Designing a minibinder against a DUF5666 domain-containing protein

The target is a DUF5666 domain-containing protein from Acidobacteriota.

Target sequence, possibly a single domain of the protein: MKKFTGIMLLLALAAAIASAGDSEKSNSQTQTINGYLVDVACARENSTHPEPGFAAKHSKNCLQMAECAQTGYAILTDENKIIKLDKQSNETAKSVIASSDKKDNFKVTATGVLNGDTFSAQSLKLQ

Starting binder sequence: DDDDAAEARAAARTVDRLARRYGLPPLPLYALAVIFRSLHEQGRMSEEDYRTFLRARRRLYRAAQ

Predicted starting complex, target first:
Amino acid sequence: MKKFTGIMLLLALAAAIASAGDSEKSNSQTQTINGYLVDVACARENSTHPEPGFAAKHSKNCLQMAECAQTGYAILTDENKIIKLDKQSNETAKSVIASSDKKDNFKVTATGVLNGDTFSAQSLKLQ
Amino acid sequence: DDDDAAEARAAARTVDRLARRYGLPPLPLYALAVIFRSLHEQGRMSEEDYRTFLRARRRLYRAAQ
Repeated sequence: MKKFTGIMLLLALAAAIASAGDSEKSNSQTQTINGYLVDVACARENSTHPEPGFAAKHSKNCLQMAECAQTGYAILTDENKIIKLDKQSNETAKSVIASSDKKDNFKVTATGVLNGDTFSAQSLKLQ
Repeated sequence: DDDDAAEARAAARTVDRLARRYGLPPLPLYALAVIFRSLHEQGRMSEEDYRTFLRARRRLYRAAQ
């Protein structure tokens, strides 16, 4: 009776499920973003009432005010695109800000993954 | 014109007075707007002070045109 050959083919189909996991790993690509670290609230306010030099002049004092920081951080790119940081990356940004003696001009290089409109930073460094 | 400049200077002094009243360091107008809105929403800034700030901010934006 050769009916056991059909059972081995079903096991081969189960192995194809493992290949789907490899495809998932290839969908996320690391990219590098350069720009100014800003809080979301101040970036939103500047979009409504633009001020010259906003991004470069955005100070450590402003970045650390609770009323600003509670909205999270973003990177304002040289193309004026606002890229929000995810929750964990916001904690990294807080540490970068707190450890710096800079008063303003928080230009950063971030490397990570963009998930929709939110960036998950693997690295966030002052330039 | 001189009247517009005097109005802008008075508005700037008003903004500075409000910032000091609420214990804030020297901050740009956009940052004060974010902070005062949040303080007002939290009930930590009076309605009168917030309206005074909004009028002063509008005068400063008008003068910058």

All structures and effects described here are computed predictions, and none has been checked by experiment.

Variant 1. The binder substitution A31M lowers predicted affinity relative to the starting design. A31, in helix 2, only grazes the target's C42 and C62. Methionine packs against C62, but the binder's V34 loses contact with target E45. The longer side chain may gain its own contact at the cost of the helix's fit.

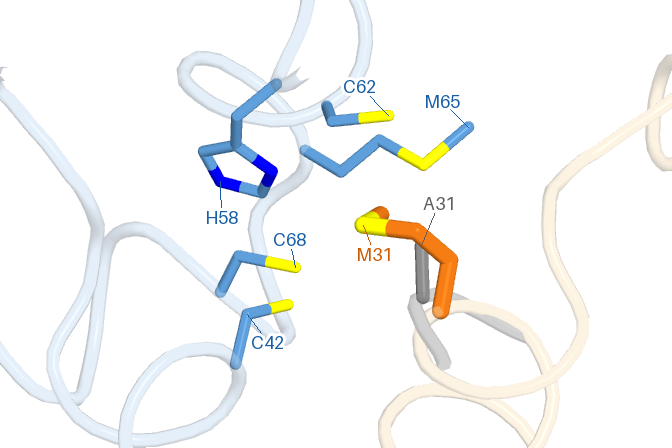
A31M near target C42, C62 and M65, with the old side chain in gray, the new one in orange and target residues in blue. Only one of the repeated predictions is pictured each time, with dashes for its possible hydrogen bonds; the text follows the consensus of the predictions, so the two can differ.

Variant 2. With Y30V, also in helix 2, predicted affinity is higher. The tyrosine rests against target C42, F54 and H58 and hydrogen-bonds to H58. Valine gives up H58, keeps C42 and F54, and adds E45, N46 and E51, with a backbone hydrogen bond to E51. The binder's L29 also forms a backbone hydrogen bond to E51, while its R57 and Y61 reach target H49 and P50, respectively. A compact side chain probably lets the helix settle closer. This variant becomes the current lead.

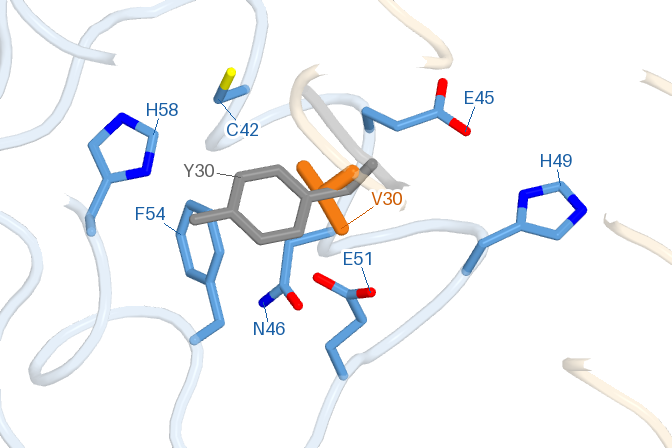
Y30V with target C42, E45, N46, E51, F54 and H58.

Variant 3. L24E gives lower predicted affinity than the current lead and is not kept. Leucine and glutamate at this binder loop position both just brush target M65. Elsewhere, binder L27 gains contact with M65 and V34 with target E67, so the contacts do not explain the decline.

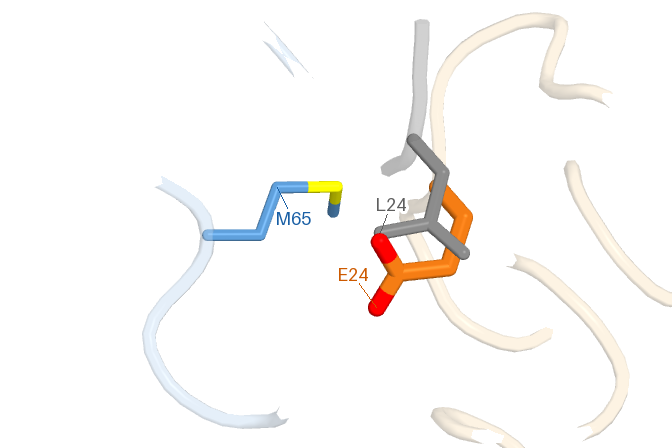
L24E beside target M65.

Variant 4. Predicted affinity falls with R37N. From helix 2, R37 forms a salt bridge with target E45. Asparagine is shorter and uncharged and makes no lasting contact with the target, which suggests that the charge pair is useful. The arginine stays.

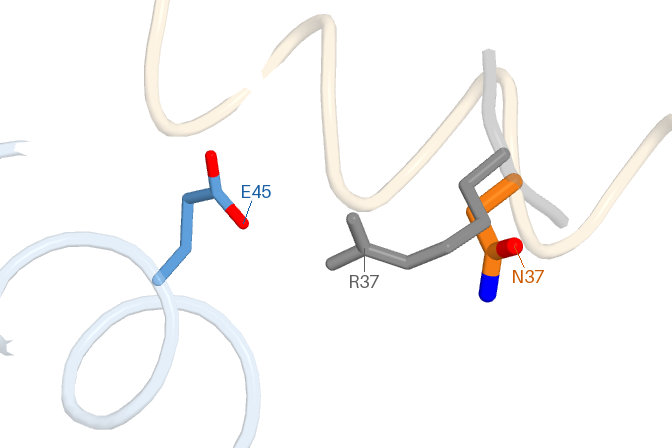
R37N and target E45.

Variant 5. V34R makes predicted affinity much lower. V34 lies in helix 2 against target A41, C42 and E45. With arginine, the binder cannot be placed reliably on the target, so its new contacts are unknown. A long, charged side chain probably does not fit the space that valine fills, despite the acidic E45 nearby.

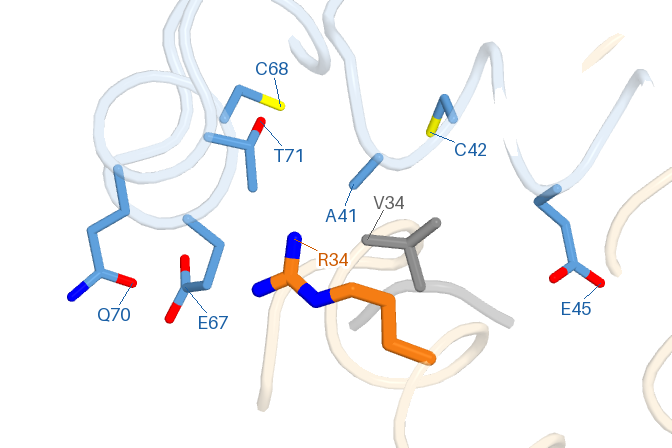
V34R with target residues including A41, C42, E45 and E67.

Variant 6. R44M has lower predicted affinity than the current lead. R44 sits in a binder loop and at this stage is only marginally in contact with target E67, while methionine has no persistent partner. Losing a positive charge near E67 may matter in this design, but so faint a contact is weak evidence. R44 is retained.

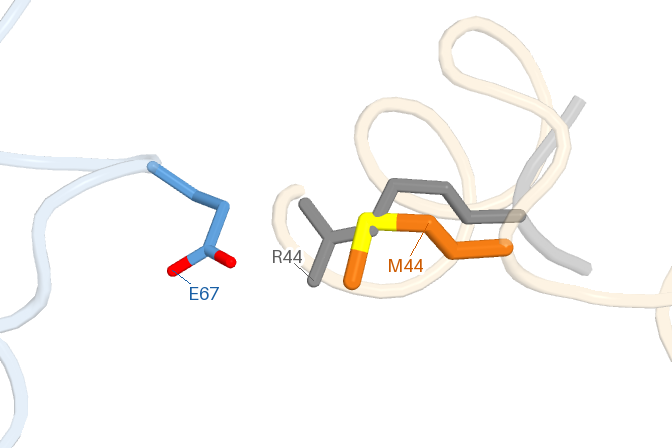
R44M near target E67.

Variant 7. Together, I35V and L39F leave predicted affinity about the same. Both are in helix 2. Valine at 35 preserves isoleucine's packing against target M65 and E67, and phenylalanine at 39 lies against E67, which leucine only skims. The pair offers no net benefit and is not adopted, although opposing effects could be cancelling.

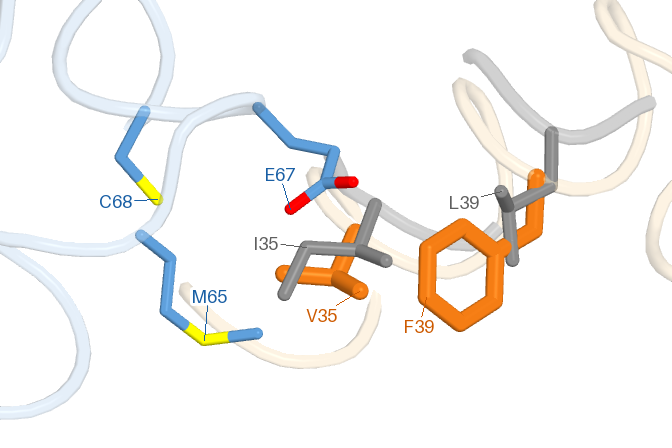
I35V and L39F with target M65, E67 and C68.

Variant 8. S38V combined with L39R gives much higher predicted affinity. Valine at 38, in helix 2, packs against target E67 as serine does, but offers more nonpolar surface. Arginine at 39 turns a glancing contact into both packing and a salt bridge with E67. Arginine suits a glutamate because its aliphatic stem can lie along the side chain while its tip pairs with the charge. Neither substitution is tested alone, so the credit belongs to the pair. Both enter the current lead.

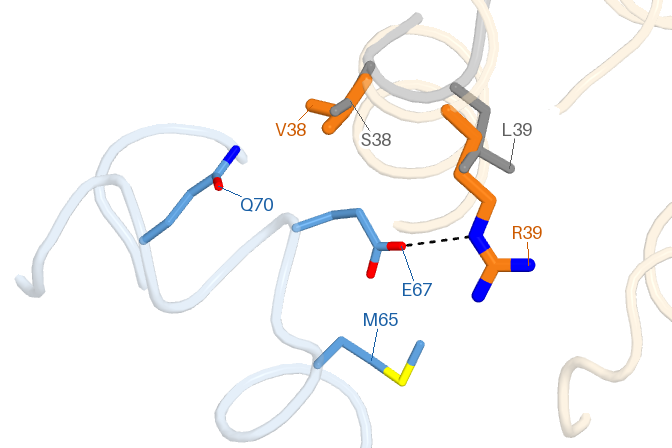
S38V and L39R with target M65, E67 and Q70.

Variant 9. Under V30Q, predicted affinity is much lower. Glutamine hydrogen-bonds to target N46 and the backbone of H49, and binder Y61 gains a hydrogen bond to target E45. However, position 30 loses its packing against C42, the backbone hydrogen bonds from binder positions 29 and 30 to E51 disappear, and V34 leaves E45. The new polar contacts apparently cannot replace valine's close nonpolar fit.

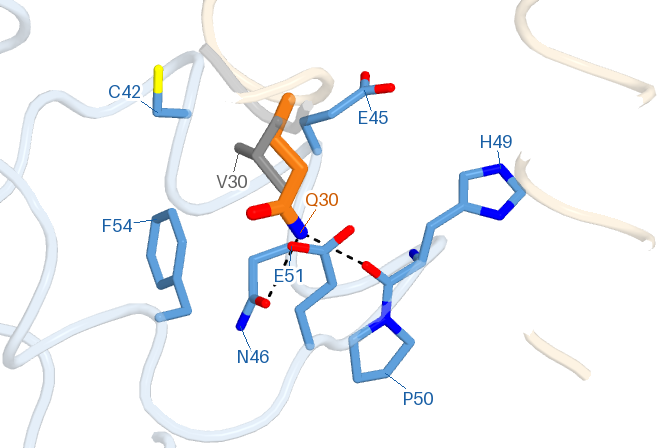
V30Q among target C42, N46, H49, E51 and F54.

Variant 10. I35R sharply lowers predicted affinity. In the current lead, I35 packs against target M65, E67 and C68. Arginine keeps M65 and E67 but loses C68 and forms no salt bridge, and binder R39 stops packing against E67. This site seems to need a branched hydrophobic residue, and another arginine may interfere with R39.

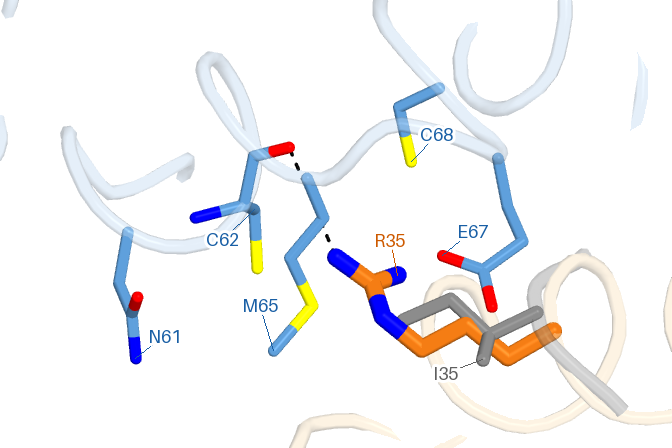
I35R with target M65, E67 and C68.

Variant 11. Predicted affinity rises with L27F. In the loop before helix 2, leucine is at the edge of contact with target S59, N61 and C62. Phenylalanine packs against N61, C62 and M65. Its broad ring plausibly covers a surface, including two sulfur-containing residues, that leucine reaches poorly. F27 joins the current lead.

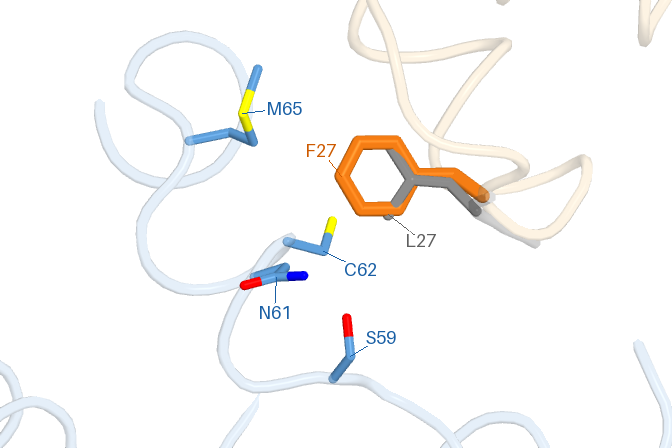
L27F with target S59, N61, C62 and M65.

Variant 12. V30I with R44T produces little change in predicted affinity. Isoleucine reproduces valine's contacts, including the backbone hydrogen bond to target E51, although binder L29 loses its own bond to E51. R44 now forms a salt bridge with target E67, and threonine has no stable contact in its place. The two substitutions appear tolerated together, but neither is carried forward.

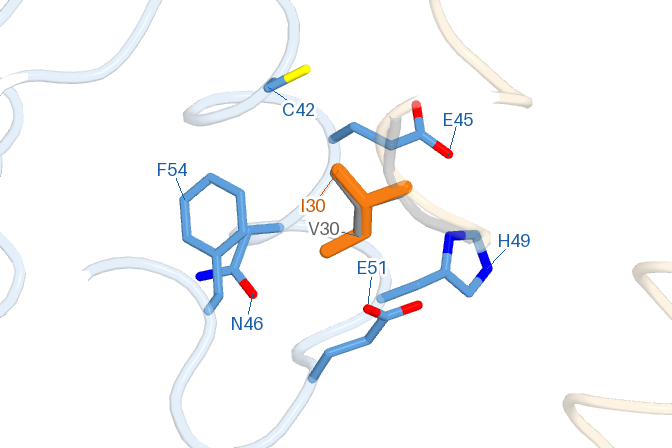
V30I among target C42, E45, N46, E51 and F54.

Variant 13. V30A results in much lower predicted affinity. Alanine still touches target E45, N46 and F54 but loses C42 and E51, including the backbone hydrogen bond. Binder A31 also loses target C62, and a new hydrogen bond from Y61 to target E45 does not compensate. Alanine seems too small to fill the site, just as tyrosine seems too large to sit well in it.

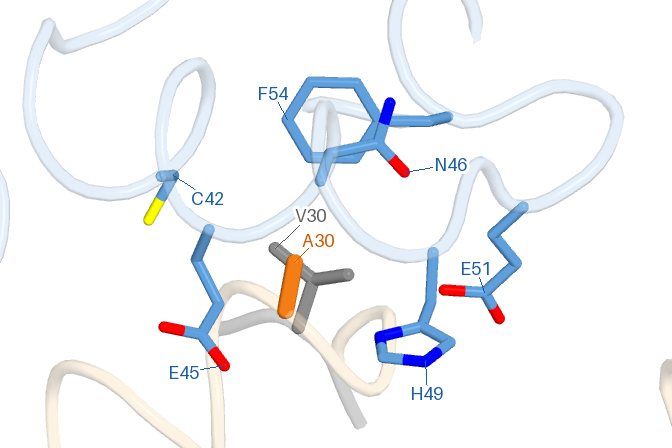
V30A with target C42, E45, N46, E51 and F54.

Variant 14. R44N leaves predicted affinity essentially unchanged. The salt bridge to target E67 disappears, and asparagine finds no regular partner. That bridge appears dispensable here, perhaps because binder R39 now pairs with E67, which was not so when R44M was tried. The current lead stands.

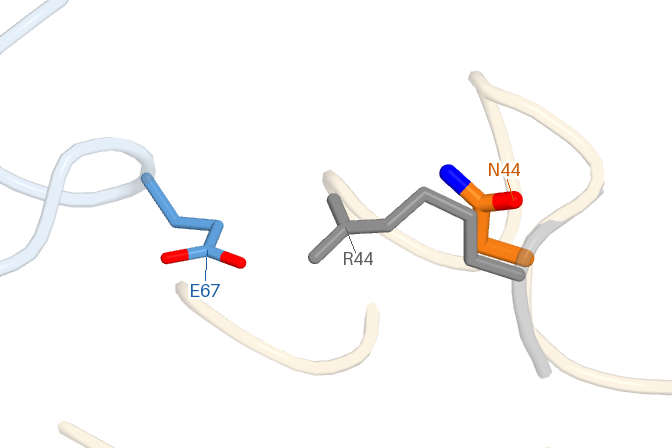
R44N near target E67.

Variant 15. With V34L, predicted affinity is much lower. Leucine keeps target A41 and C42 but exchanges E45 for C68, and binder A31 comes away from target C62. Even one extra carbon, with different branching, seems to disturb the seating of helix 2. Together with V34R, this suggests a tight limit on size and shape, so valine stays.

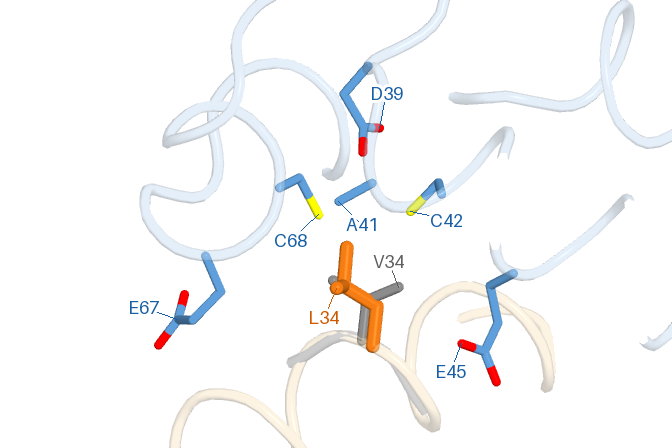
V34L with target A41, C42, E45 and C68.

Variant 16. The pair A31L and Y61H lowers predicted affinity substantially. Leucine still contacts target C62, and histidine, in helix 3, still contacts target H49, which binder R57 now touches too. The losses are elsewhere: binder F27 leaves N61 and C62, and I35 leaves C68. Crowding at position 31 would agree with A31M, but a contribution from Y61H cannot be excluded. Neither is kept.

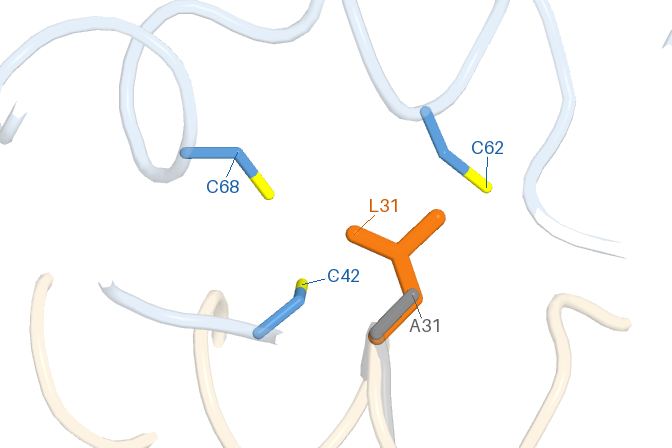
A31L with target C42, C62 and C68.

Variant 17. For F27V with Y61P, predicted affinity is far lower than for the current lead. Valine retains target C62 but loses the ring's contacts with N61 and M65. Proline gives up tyrosine's contact with target H49 and may distort helix 3. Binder R57 gains H49, while L29 loses its backbone hydrogen bond to target E51. Either substitution could be responsible, and both are set aside.

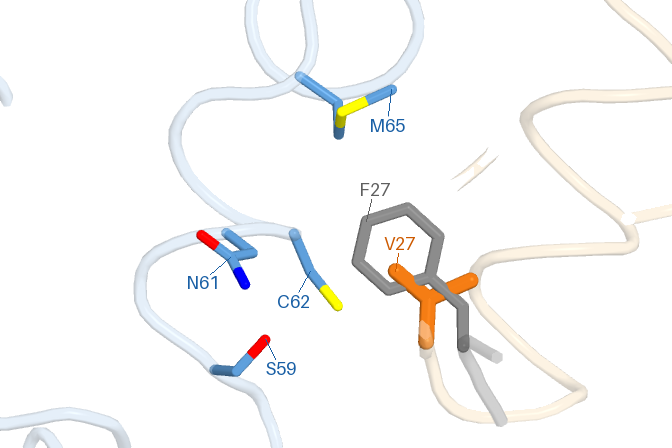
F27V with target N61, C62 and M65.

Variant 18. Predicted affinity is about the same with R44Q. Like asparagine, glutamine gives up the salt bridge to target E67 and makes no consistent contact of its own. This supports the view that the loop position contributes little in the current lead, which keeps R44.

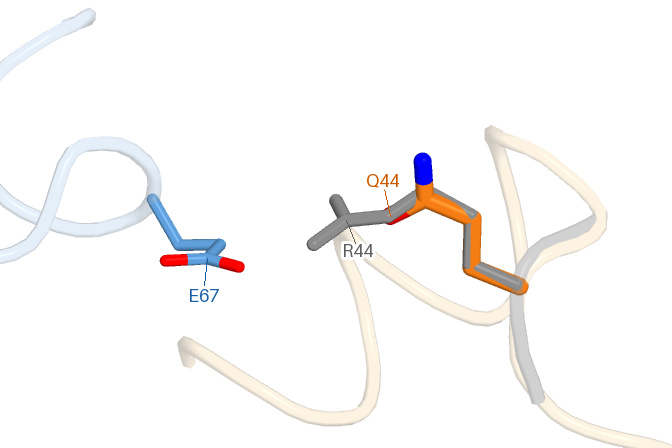
R44Q near target E67.

Variant 19. L29D has no clear effect on predicted affinity. At the beginning of helix 2, both residues hydrogen-bond to target E51 through the backbone, which does not require a particular side chain. Aspartate brings a negative charge close to E51, while binder R57 gains packing against target E45 and H49. Any repulsion is apparently small or offset, and L29 remains.

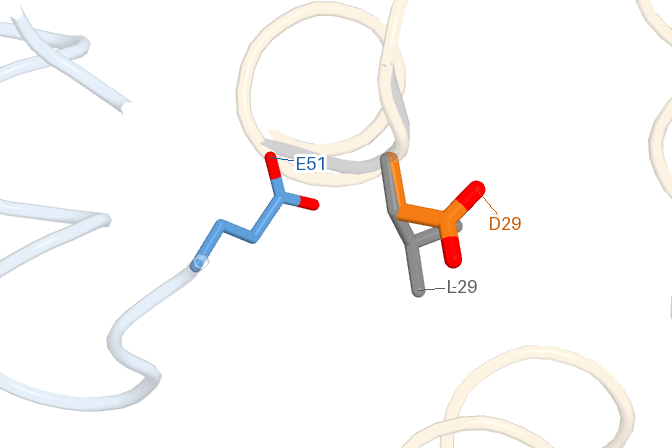
L29D beside target E51.

The best design overall is variant 11, which carries L27F, Y30V, S38V and L39R. Its predicted affinity is much higher than that of the starting design, and its interface is modelled with confidence.

Final binder sequence: DDDDAAEARAAARTVDRLARRYGLPPFPLVALAVIFRVRHEQGRMSEEDYRTFLRARRRLYRAAQ

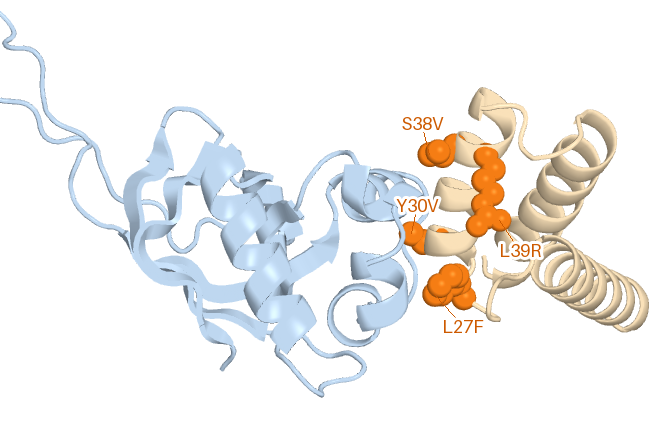
The final complex, with the target in pale blue, the binder in pale orange and the side chains that differ from the start as orange spheres.

For this target, the predictions favor a closely fitted nonpolar face on binder helix 2. Position 30 does best with a compact, branched hydrophobic residue against target C42 and F54: valine, or apparently isoleucine. Position 34 favors valine against A41, C42 and E45, and position 31 favors alanine beside C62. Isoleucine at 35 covers M65, E67 and C68, and an aromatic ring at 27 extends the packing over N61, C62 and M65.

Around this core, the predictions favor arginines that meet the target's glutamates: R37 at E45, and R39 at E67 in combination with V38. Binder R57 also pairs with E45, and Y61 rests on H49, though neither is tested alone. Position 29 tolerates aspartate, and position 44 accepts neutral polar residues in the later designs. The changes to avoid are larger side chains at 31 and 34, arginine at 34 or 35, loss of the arginine at 37, and a tiny, long polar or bulky aromatic residue at 30.